Side-chain replacements in a nanobody designed against an ArsR/SmtB family regulator

The target is a bacterial metalloregulator of the ArsR/SmtB transcription factor family.

Target sequence: MVNYLAGLDAVFLALADPTRRGMIERLSRGPATVGELGRPFAMTKPAITKHVRTLEQVGLVRRERIGRIHRCTLAPEAMRDAEEWIERHRRFWKSSLDRLTRHVESGDKLTLALTEERDE

Starting nanobody, numbered sequentially rather than by an antibody scheme: QVQLVESGGGSVQAGGSLRLSCAASGQIDDNYNLGWFRQAPGKEREGVAALLTALGAAYYADSVKGRFTVSLDNAKNTVYLQMNSLKPEDTALYYCAALDVRRGGLPIEENFQYWGQGTQVTVSA

Predicted structure:
């Protein structure tokens, strides 16, 4: 059994930043150096490095050293738990929307309106 | 190579406070996830707190949230665990640990590479 100290909160917080999401997208196309990851962004080298460290600390990115070159790659372990959480709730939302659609098509708008009002 | 030495353990009555210290022999920086673990008699070791320095966030086990605070003093190269509102259930041997994020994966117990010897905390009713 895996004992996550940081858990999903750390992964989602790391992904809440557009720069880090851009780095993830780039890495989905293959390994990259820190310099390559930073090239699309107008920021300092220390700022780029801190973004990469953040991704490493939550387990989304790891480094491979080949000689003097360090290349970053995606690490699937941390993302798997986040994917499962999102997928579980996506199925819930789709199921709820399908029930709502059936209610509207059956003309049961009053019942649906009362339910939504109570949830507010 | 990093060596970790805990201190600050001891005996305290329920409701009391203790601050654990973990002095590191090597420079602790944002290449490391820092953590505190504990093991009560007859139980498996469990994670207590983690400090992800580059992310700028700390994480806690549900059983200690709101009572414990982890921090790092870079100048002293020391990790702290402030433990408030202590309960008898907090009685355990507490370990400081570090994970080099460049070599290890997720911040889970099995990936932490460096461990201290532990310091005993005993909380009496």
């Amino acid at each position: 059994m895996v004992n996550y100290l940081a858990g999903l909160d750390a992964v989602f917080l790391a992904l809440a930043d557009p720069t880090r999401r851009g780095m993830i997208e780039r890495l989905s196309r293959g390994p990259a150096t820190v310099g390559e990851l930073g090239r699309p962004f107008a920021m300092t080298k220390p700022a780029i490095t801190k973004h990469v460290r953040t991704l490493e600390q939550v387990g989304l990115v790891r480094r491979e050293r080949i000689g003097r070159i360090h290349r970053c790659t995606l690490a699937p372990e941390a993302m798997r738990d986040a994917e499962e959480w999102i997928e579980r709730h996506r199925r819930f939302w789709k199921s709820s929307l399908d029930r709502l659609t059936r209610h509207v098509e059956s003309g049961d708008k009053l019942t649906l309106a009362l339910t939504e009002e109570r949830d507010e | 190579q990093v060596q970790l030495v805990e201190s600050g353990g001891g005996s305290v009555q329920a409701g009391g406070s203790l601050r654990l210290s973990c002095a590191a022999s090597g420079q602790i920086d944002d290449n490391y996830n820092l953590g505190w673990f504990r093991q009560a008699p007859g139980k498996e070791r469990e994670g207590v707190a983690a400090l992800l320095t580059a992310l700028g966030a700390a994480y806690y086990a549900d059983s200690v949230k709101g009572r414990f605070t982890v921090s790092l003093d870079n100048a002293k190269n020391t990790v702290y665990l402030q433990m408030n509102s202590l309960k008898p259930e907090d009685t355990a041997l507490y370990y400081c640990a570090a994970l080099d994020v460049r070599r290890g994966g997720l911040p889970i117990e099995e990936n932490f590479q460096y461990w201290g010897q532990g310091t005993q905390v005993t909380v009496s009713a």

Every structure and binding outcome described here comes from computational prediction, and none has been measured.

The first trial makes the replacements Asn33→Lys in CDR1 and Leu55→Val in CDR2 of the starting nanobody, the initial template, and is computed to be strongly unfavorable. In the template, Asn33 hydrogen-bonds to target Gln57, while Leu55 rests against target Ala10, Leu13 and Thr54. The variant cannot be placed reliably on the target. Lysine may be too long for the polar site, or valine too short to fill the nonpolar one.

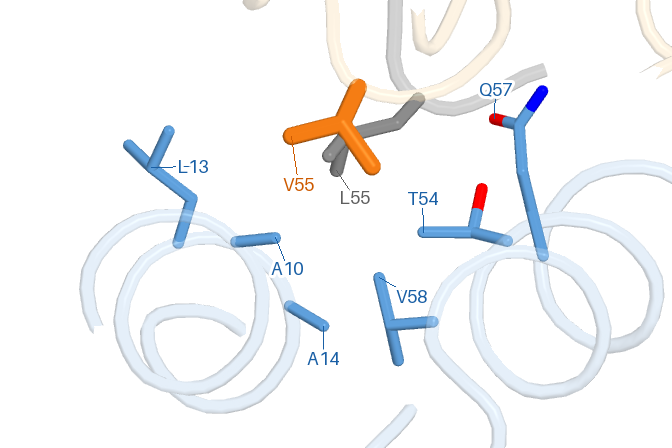
Leu55→Val near target Ala10, Leu13 and Thr54, with the old side chain gray, the new one orange and target residues blue. The close-ups each come from a single predicted structure, whose polar contacts are dashed; only those that persist from model to model count as bonds in the text.

Trial 2 combines Asn31→Asp in CDR1 with Arg102→Glu in CDR3 and is predicted to stabilize the complex. The hydrogen bond from position 31 to target Arg53 becomes a salt bridge. Whereas Arg102 only grazes the target, Glu102 forms salt bridges with target Arg63 and Arg65 and a backbone hydrogen bond with Arg63. Binder Asp30 also gains a salt bridge to target Lys50. Acidic side chains appear to complement this basic surface, and the variant becomes the template.

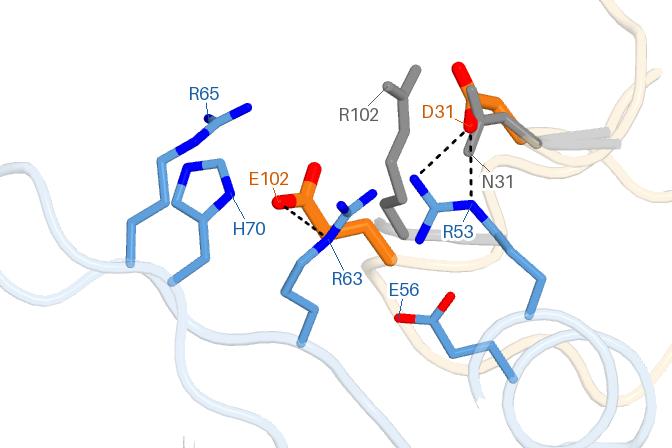
Arg102→Glu and Asn31→Asp with target Arg53, Arg63 and Arg65.

In trial 3, Tyr59→Leu in CDR2 and Glu102→Asp are together predicted to be very harmful. Tyr59 covers target Leu5, Ala6 and Ala10 in the template, and no dependable binding arrangement emerges for the variant. Leucine lacks the broad aromatic face, while aspartate keeps the charge but may not reach the target arginines. Either change could be responsible.

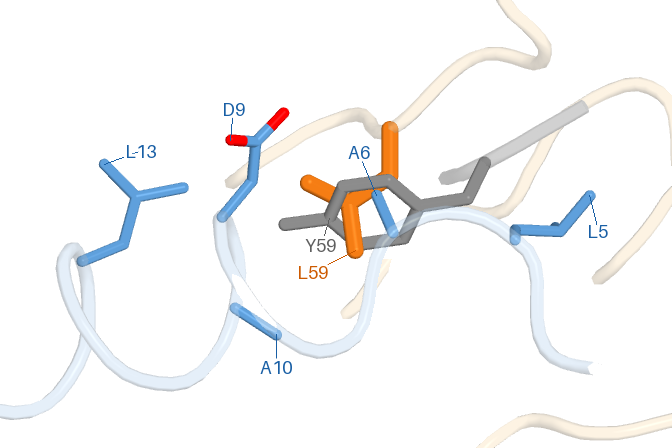
Tyr59→Leu beside target Leu5, Ala6 and Ala10.

Asp31→Glu and the CDR3 replacement Val101→Ile, paired in trial 4, are computed to be unfavorable. Ile101 adds target Arg53 to valine's contacts with target Glu56 and Gln57, but Glu31 loses the salt bridge to that arginine. Binder Asp30 also loses its bonds to target Lys50 and Gln57. Charge alone therefore seems insufficient at position 31, where side-chain length may matter too.

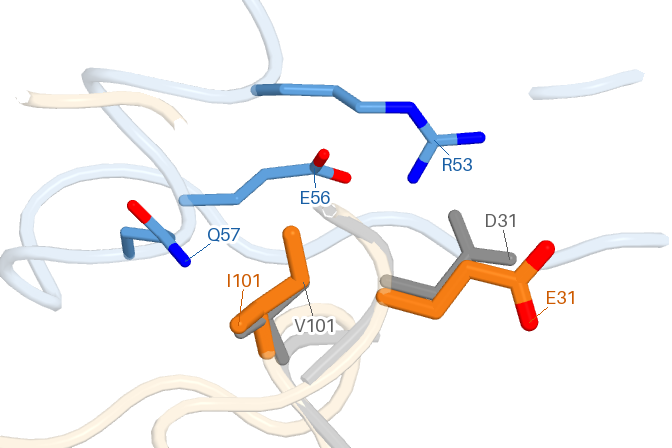
Val101→Ile and Asp31→Glu near target Arg53, Glu56 and Gln57.

Trial 5 introduces Arg103→Phe and Ile108→Met in CDR3 and is predicted to destabilize the complex. The backbone hydrogen bond from position 103 to target Arg62 gives way to a glancing contact, and position 108 shifts from target Tyr4 to Asn3. Binder Glu102 loses its salt bridge to target Arg63, suggesting that the disturbance spreads along the loop.

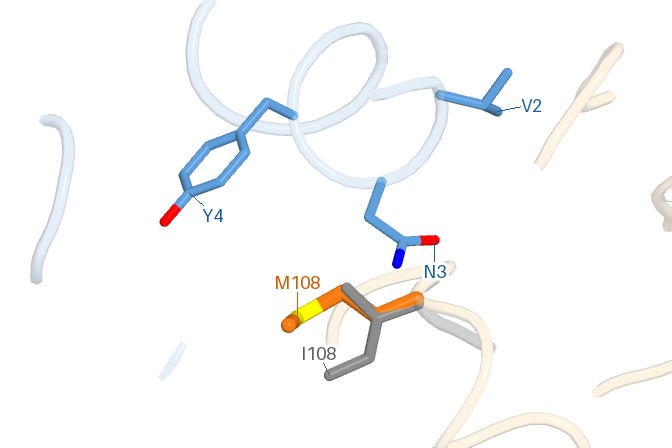
Ile108→Met beside target Val2, Asn3 and Tyr4.

For trial 6, Leu52→Trp in CDR2 with Leu106→Phe in CDR3, the computed result is strongly unfavorable. Leu52 lies against target Gln57 and Val58, and Leu106 against target Tyr4, Glu77 and Ala78. The larger aromatic rings may crowd these sites, although the variant's placement is too uncertain to show this.

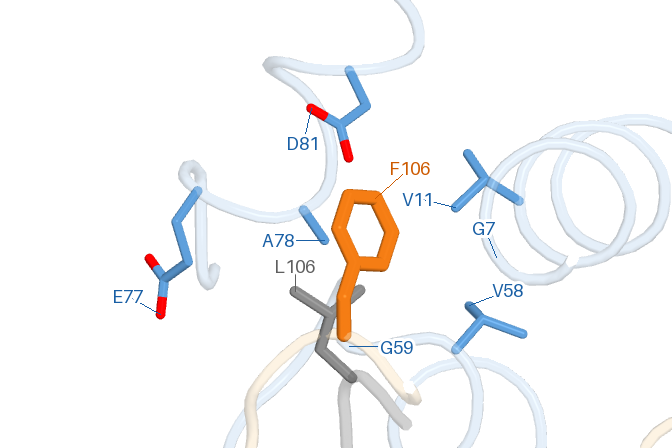
Leu106→Phe among target Val58, Glu77, Ala78 and Asp81.

Trial 7, with Asp29→Val in CDR1 and Gly104→Ser in CDR3, is predicted to be harmful. The original residues merely brush target Gln57 and Arg62, respectively, and neither new one holds a contact. Neighboring binder Asp30 loses its interactions with target Lys50, Arg53 and Gln57. These peripheral positions may act indirectly, by shaping their loops.

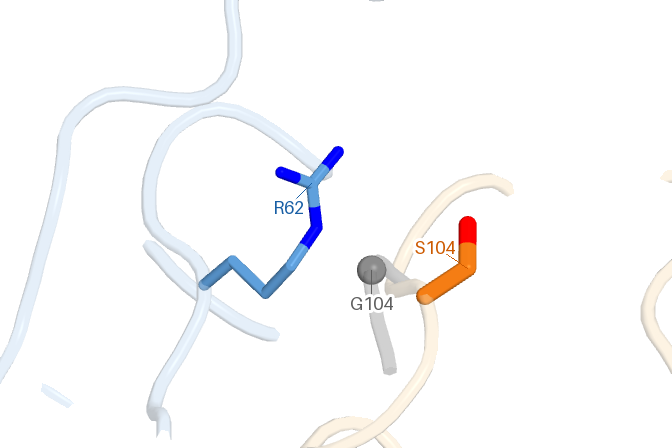
Gly104→Ser near target Arg62.

Leu106→Arg and Ile108→Thr make up trial 8, which is computed to be favorable. Arg106 preserves leucine's contacts, reaches target Val2 and forms a salt bridge with target Asp81. Thr108 stays against target Tyr4, and binder Glu102 now touches target Arg53. Arginine plausibly suits the site because its long stem supplies packing while its tip meets an acid, though its contribution is not isolated. Both replacements enter the template.

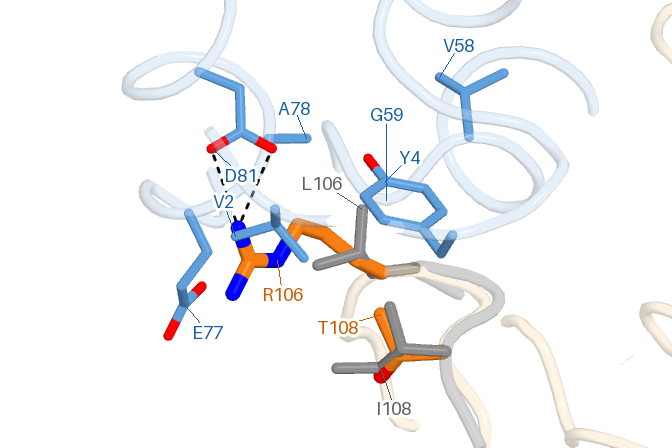
Leu106→Arg and Ile108→Thr with target Tyr4, Glu77 and Asp81.

In trial 9, Asp31→Asn together with Gly104→Ser is predicted to destabilize the complex. The salt bridge to target Arg53 reverts to a hydrogen bond, and Ser104 again finds no lasting partner. Other losses include the salt bridge between binder Asp30 and target Lys50. This fits a preference for aspartate at position 31, but the serine may share the cost.

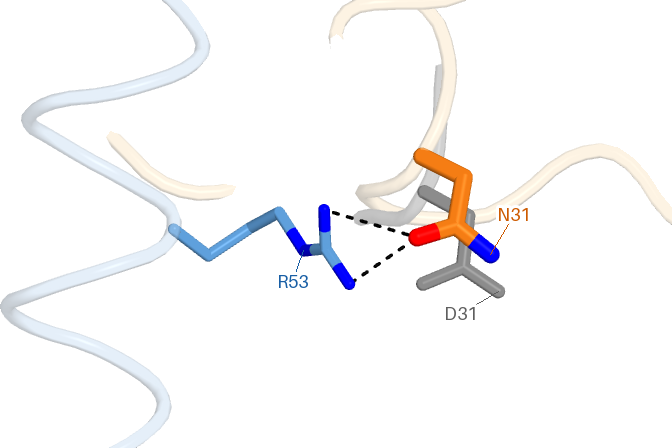
Asp31→Asn beside target Arg53.

Trial 10 pairs Ala57→Gln in CDR2 with Leu99→Lys in CDR3 and is predicted to be helpful. The binder's new glutamine settles against target Leu13, which alanine scarcely reaches, while position 99 has no persistent target contact before or after. Some contacts disappear, including the backbone hydrogen bond from binder Leu55 to target Gln57. Better coverage of target Leu13 may contribute, but the contacts do not fully explain the gain. This variant is the new template.

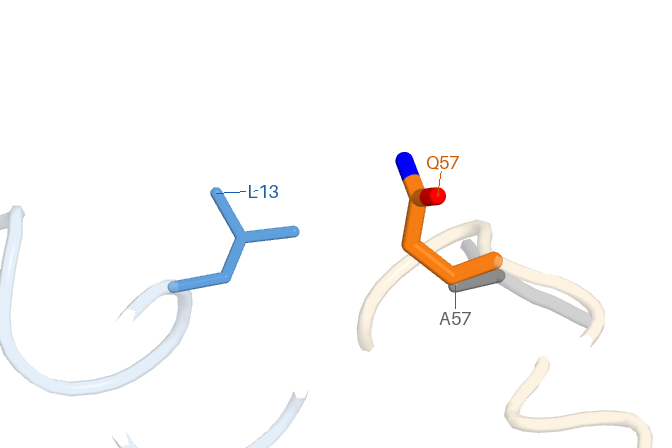
Binder Ala57→Gln next to target Leu13.

Leu55→Phe and Glu102→Ser, in trial 11, are computed to be highly unfavorable. Phe55 remains on the nonpolar patch but trades target Ala10 for Val58. Ser102 keeps the backbone hydrogen bond to target Arg63 without glutamate's salt bridges to target Arg53 and Arg63, and binder Asp30 loses its pairing with target Lys50. Lost charge pairing is a likely cause, perhaps compounded by the bulkier ring.

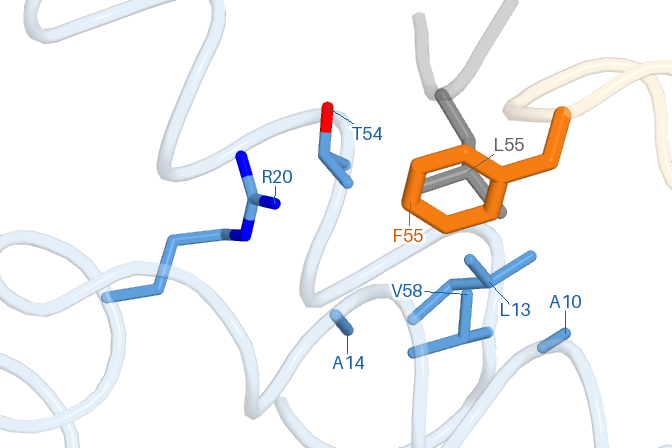
Leu55→Phe among target Ala10, Leu13, Ala14 and Val58.

Trial 12 introduces Asn33→Asp and Leu52→Asp, which are predicted to destabilize the complex severely. Both template residues touch target Gln57, and Leu52 also meets target Ala6 and Val58. The variant has no trustworthy modelled position. Burying carboxylates against these uncharged residues is probably costly, and aspartate lacks the amide with which asparagine can donate a hydrogen bond to the target backbone.

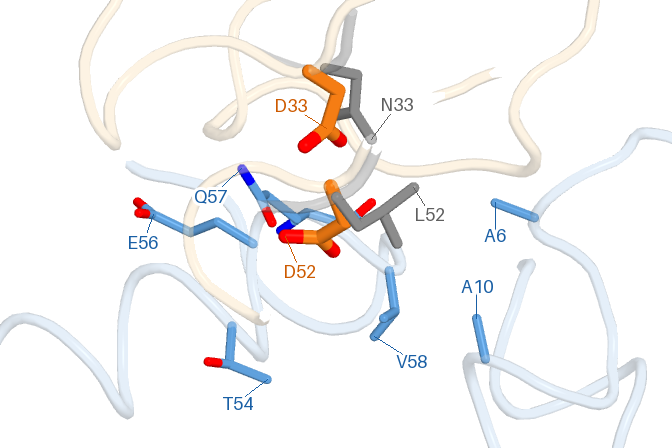
Leu52→Asp and Asn33→Asp, overlaid on the template's pose, near target Ala6, Gln57 and Val58.

The adjacent CDR3 replacements of trial 13, Gly105→His and Arg106→His, are predicted to be harmful. His105 gives up a faint contact with target Gly59. His106 still touches target Tyr4 and Glu77 but lacks arginine's salt bridge to Asp81 and hydrogen bond to the Glu77 backbone, presumably because it is shorter and mostly neutral. Binder Glu102 also loses its backbone bond to target Arg63.

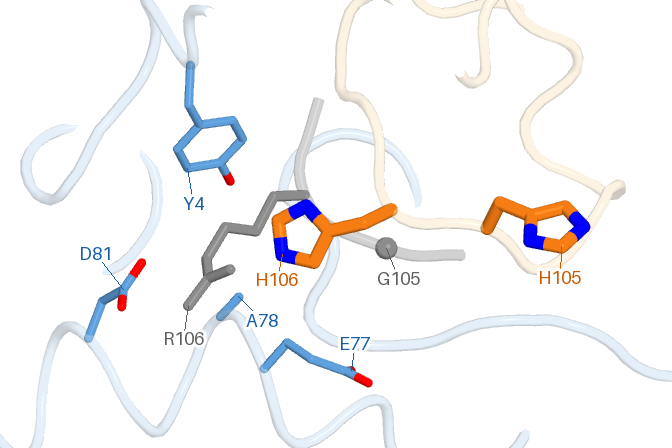
Arg106→His and Gly105→His with target Tyr4, Glu77 and Asp81.

With Asn33→Tyr and Tyr59→Ser, trial 14 is computed to be strongly unfavorable. No reliable complex is obtained, so only the old contacts offer clues. Tyrosine may not fit where Asn33 bonds to the backbone of target Gln57, and serine is probably too small to cover target Leu5, Ala6 and Ala10.

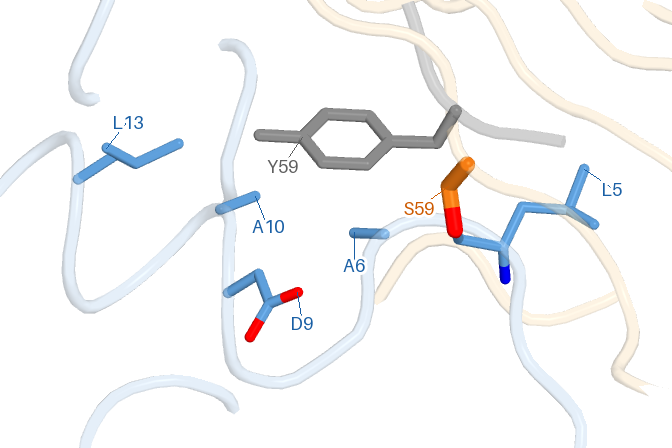
Tyr59→Ser near target Leu5, Ala6 and Ala10.

Trial 15 combines Asp31→Tyr and Glu102→Trp and is predicted to destabilize the complex. Tyr31 leans on target Arg53, while Trp102 lies against target Arg63 and His70 and retains the backbone hydrogen bond. Both positions lose their salt bridges, and aromatic contact with the arginines apparently does not compensate.

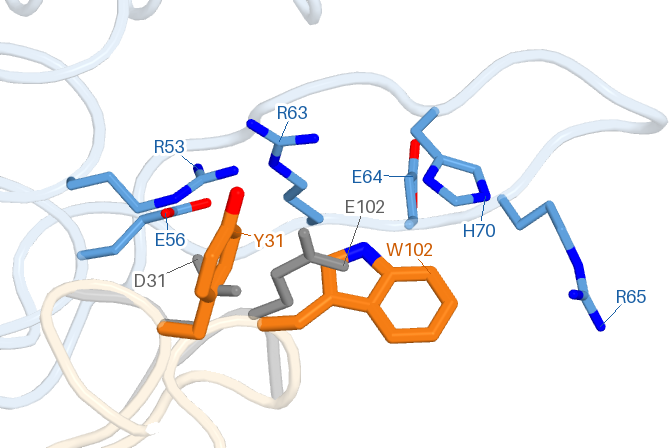
Glu102→Trp and Asp31→Tyr with target Arg53, Arg63 and His70.

In trial 16, Tyr59→Arg and Arg106→Asn are predicted to be very harmful. Arg59 gains a salt bridge to target Asp9 but leaves target Ala10. Asn106 keeps only target Tyr4, losing Glu77 and Asp81, and binder Leu55 parts from target Ala14. The new charge pair seems unable to offset the loss of the tyrosine ring and of arginine's reach at position 106.

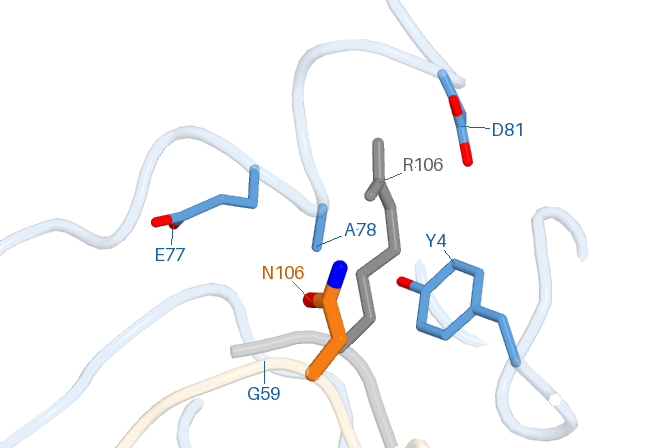
Arg106→Asn beside target Tyr4, Glu77 and Asp81.

Leu55→Gly with Thr108→Ser, trial 17, is computed to be highly unfavorable. Ser108 maintains the contact with target Tyr4. Gly55 makes a backbone hydrogen bond to target Gln57 but has no side chain to cover target Ala10, Leu13, Ala14 and Thr54. Binder Asp30, Tyr32 and Thr53 lose their backbone bonds to target Gln57. The emptied nonpolar site is the likelier cause, and new CDR3 contacts do not appear to make up for it.

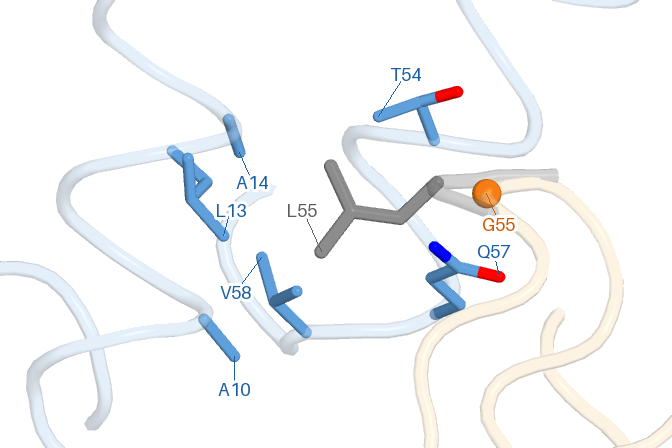
Leu55→Gly among target Ala10, Leu13, Ala14 and Thr54.

Trial 18, Leu52→Thr with Leu55→Trp, is predicted to destabilize the complex greatly. The template's leucines cover a mostly nonpolar surface that includes target Ala6, Ala10, Leu13 and Val58, and the variant cannot be positioned with confidence. Threonine may offer too little hydrophobic surface, and tryptophan too much bulk.

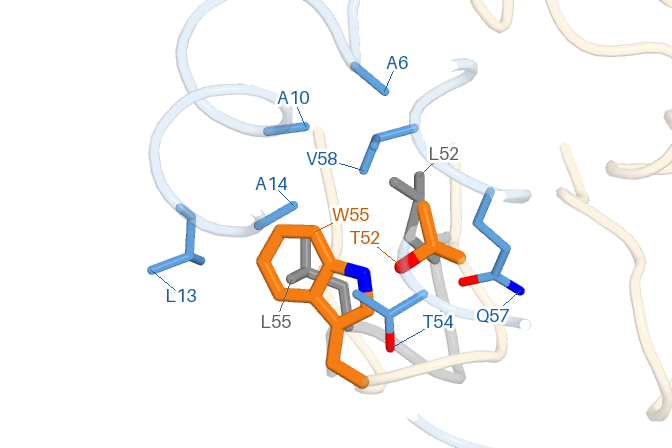
Leu55→Trp and Leu52→Thr, overlaid on the template's pose, near target Ala10, Leu13 and Val58.

The best design overall is the template from trial 10, which is predicted to be far more favorable than the starting nanobody. It carries Asn31→Asp, Ala57→Gln, Leu99→Lys, Arg102→Glu, Leu106→Arg and Ile108→Thr, and its interface is modelled with confidence.

Final sequence: QVQLVESGGGSVQAGGSLRLSCAASGQIDDDYNLGWFRQAPGKEREGVAALLTALGQAYYADSVKGRFTVSLDNAKNTVYLQMNSLKPEDTALYYCAAKDVERGGRPTEENFQYWGQGTQVTVSA

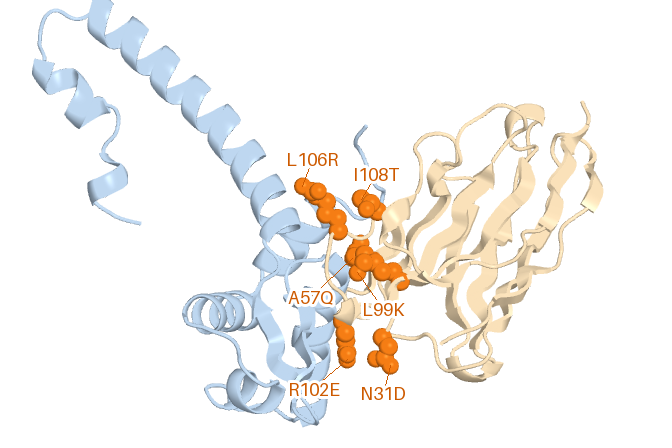
The whole final complex, with the target pale blue, the binder pale orange and side chains that differ from the start as orange spheres.

The predictions favor a binder that combines charge pairing with closely fitted uncharged contacts, although the paired replacements leave each single-position preference an inference. Binder Asp30, Asp31 and Glu102 supply acids for target Lys50, Arg53 and Arg63, while a long, basic Arg106 reaches target Asp81. Target Gln57 is held by hydrogen bonds from CDR1 and CDR2, with a small, neutral asparagine favored at binder position 33. Binder Leu52, Leu55 and Tyr59 cover the nonpolar surface around target Ala6, Ala10, Leu13 and Val58, assisted by the binder's own Gln57, and binder Thr108 suffices against target Tyr4.

The predictions disfavor enlarging, shrinking or charging the leucines at 52 and 55, replacing Asn33 or Tyr59, and shortening Arg106. They also argue against neutralizing the acids at 31 and 102 or changing their length, and suggest caution at binder positions 29 and 103 to 105, which touch the target lightly but may hold their neighbors in place.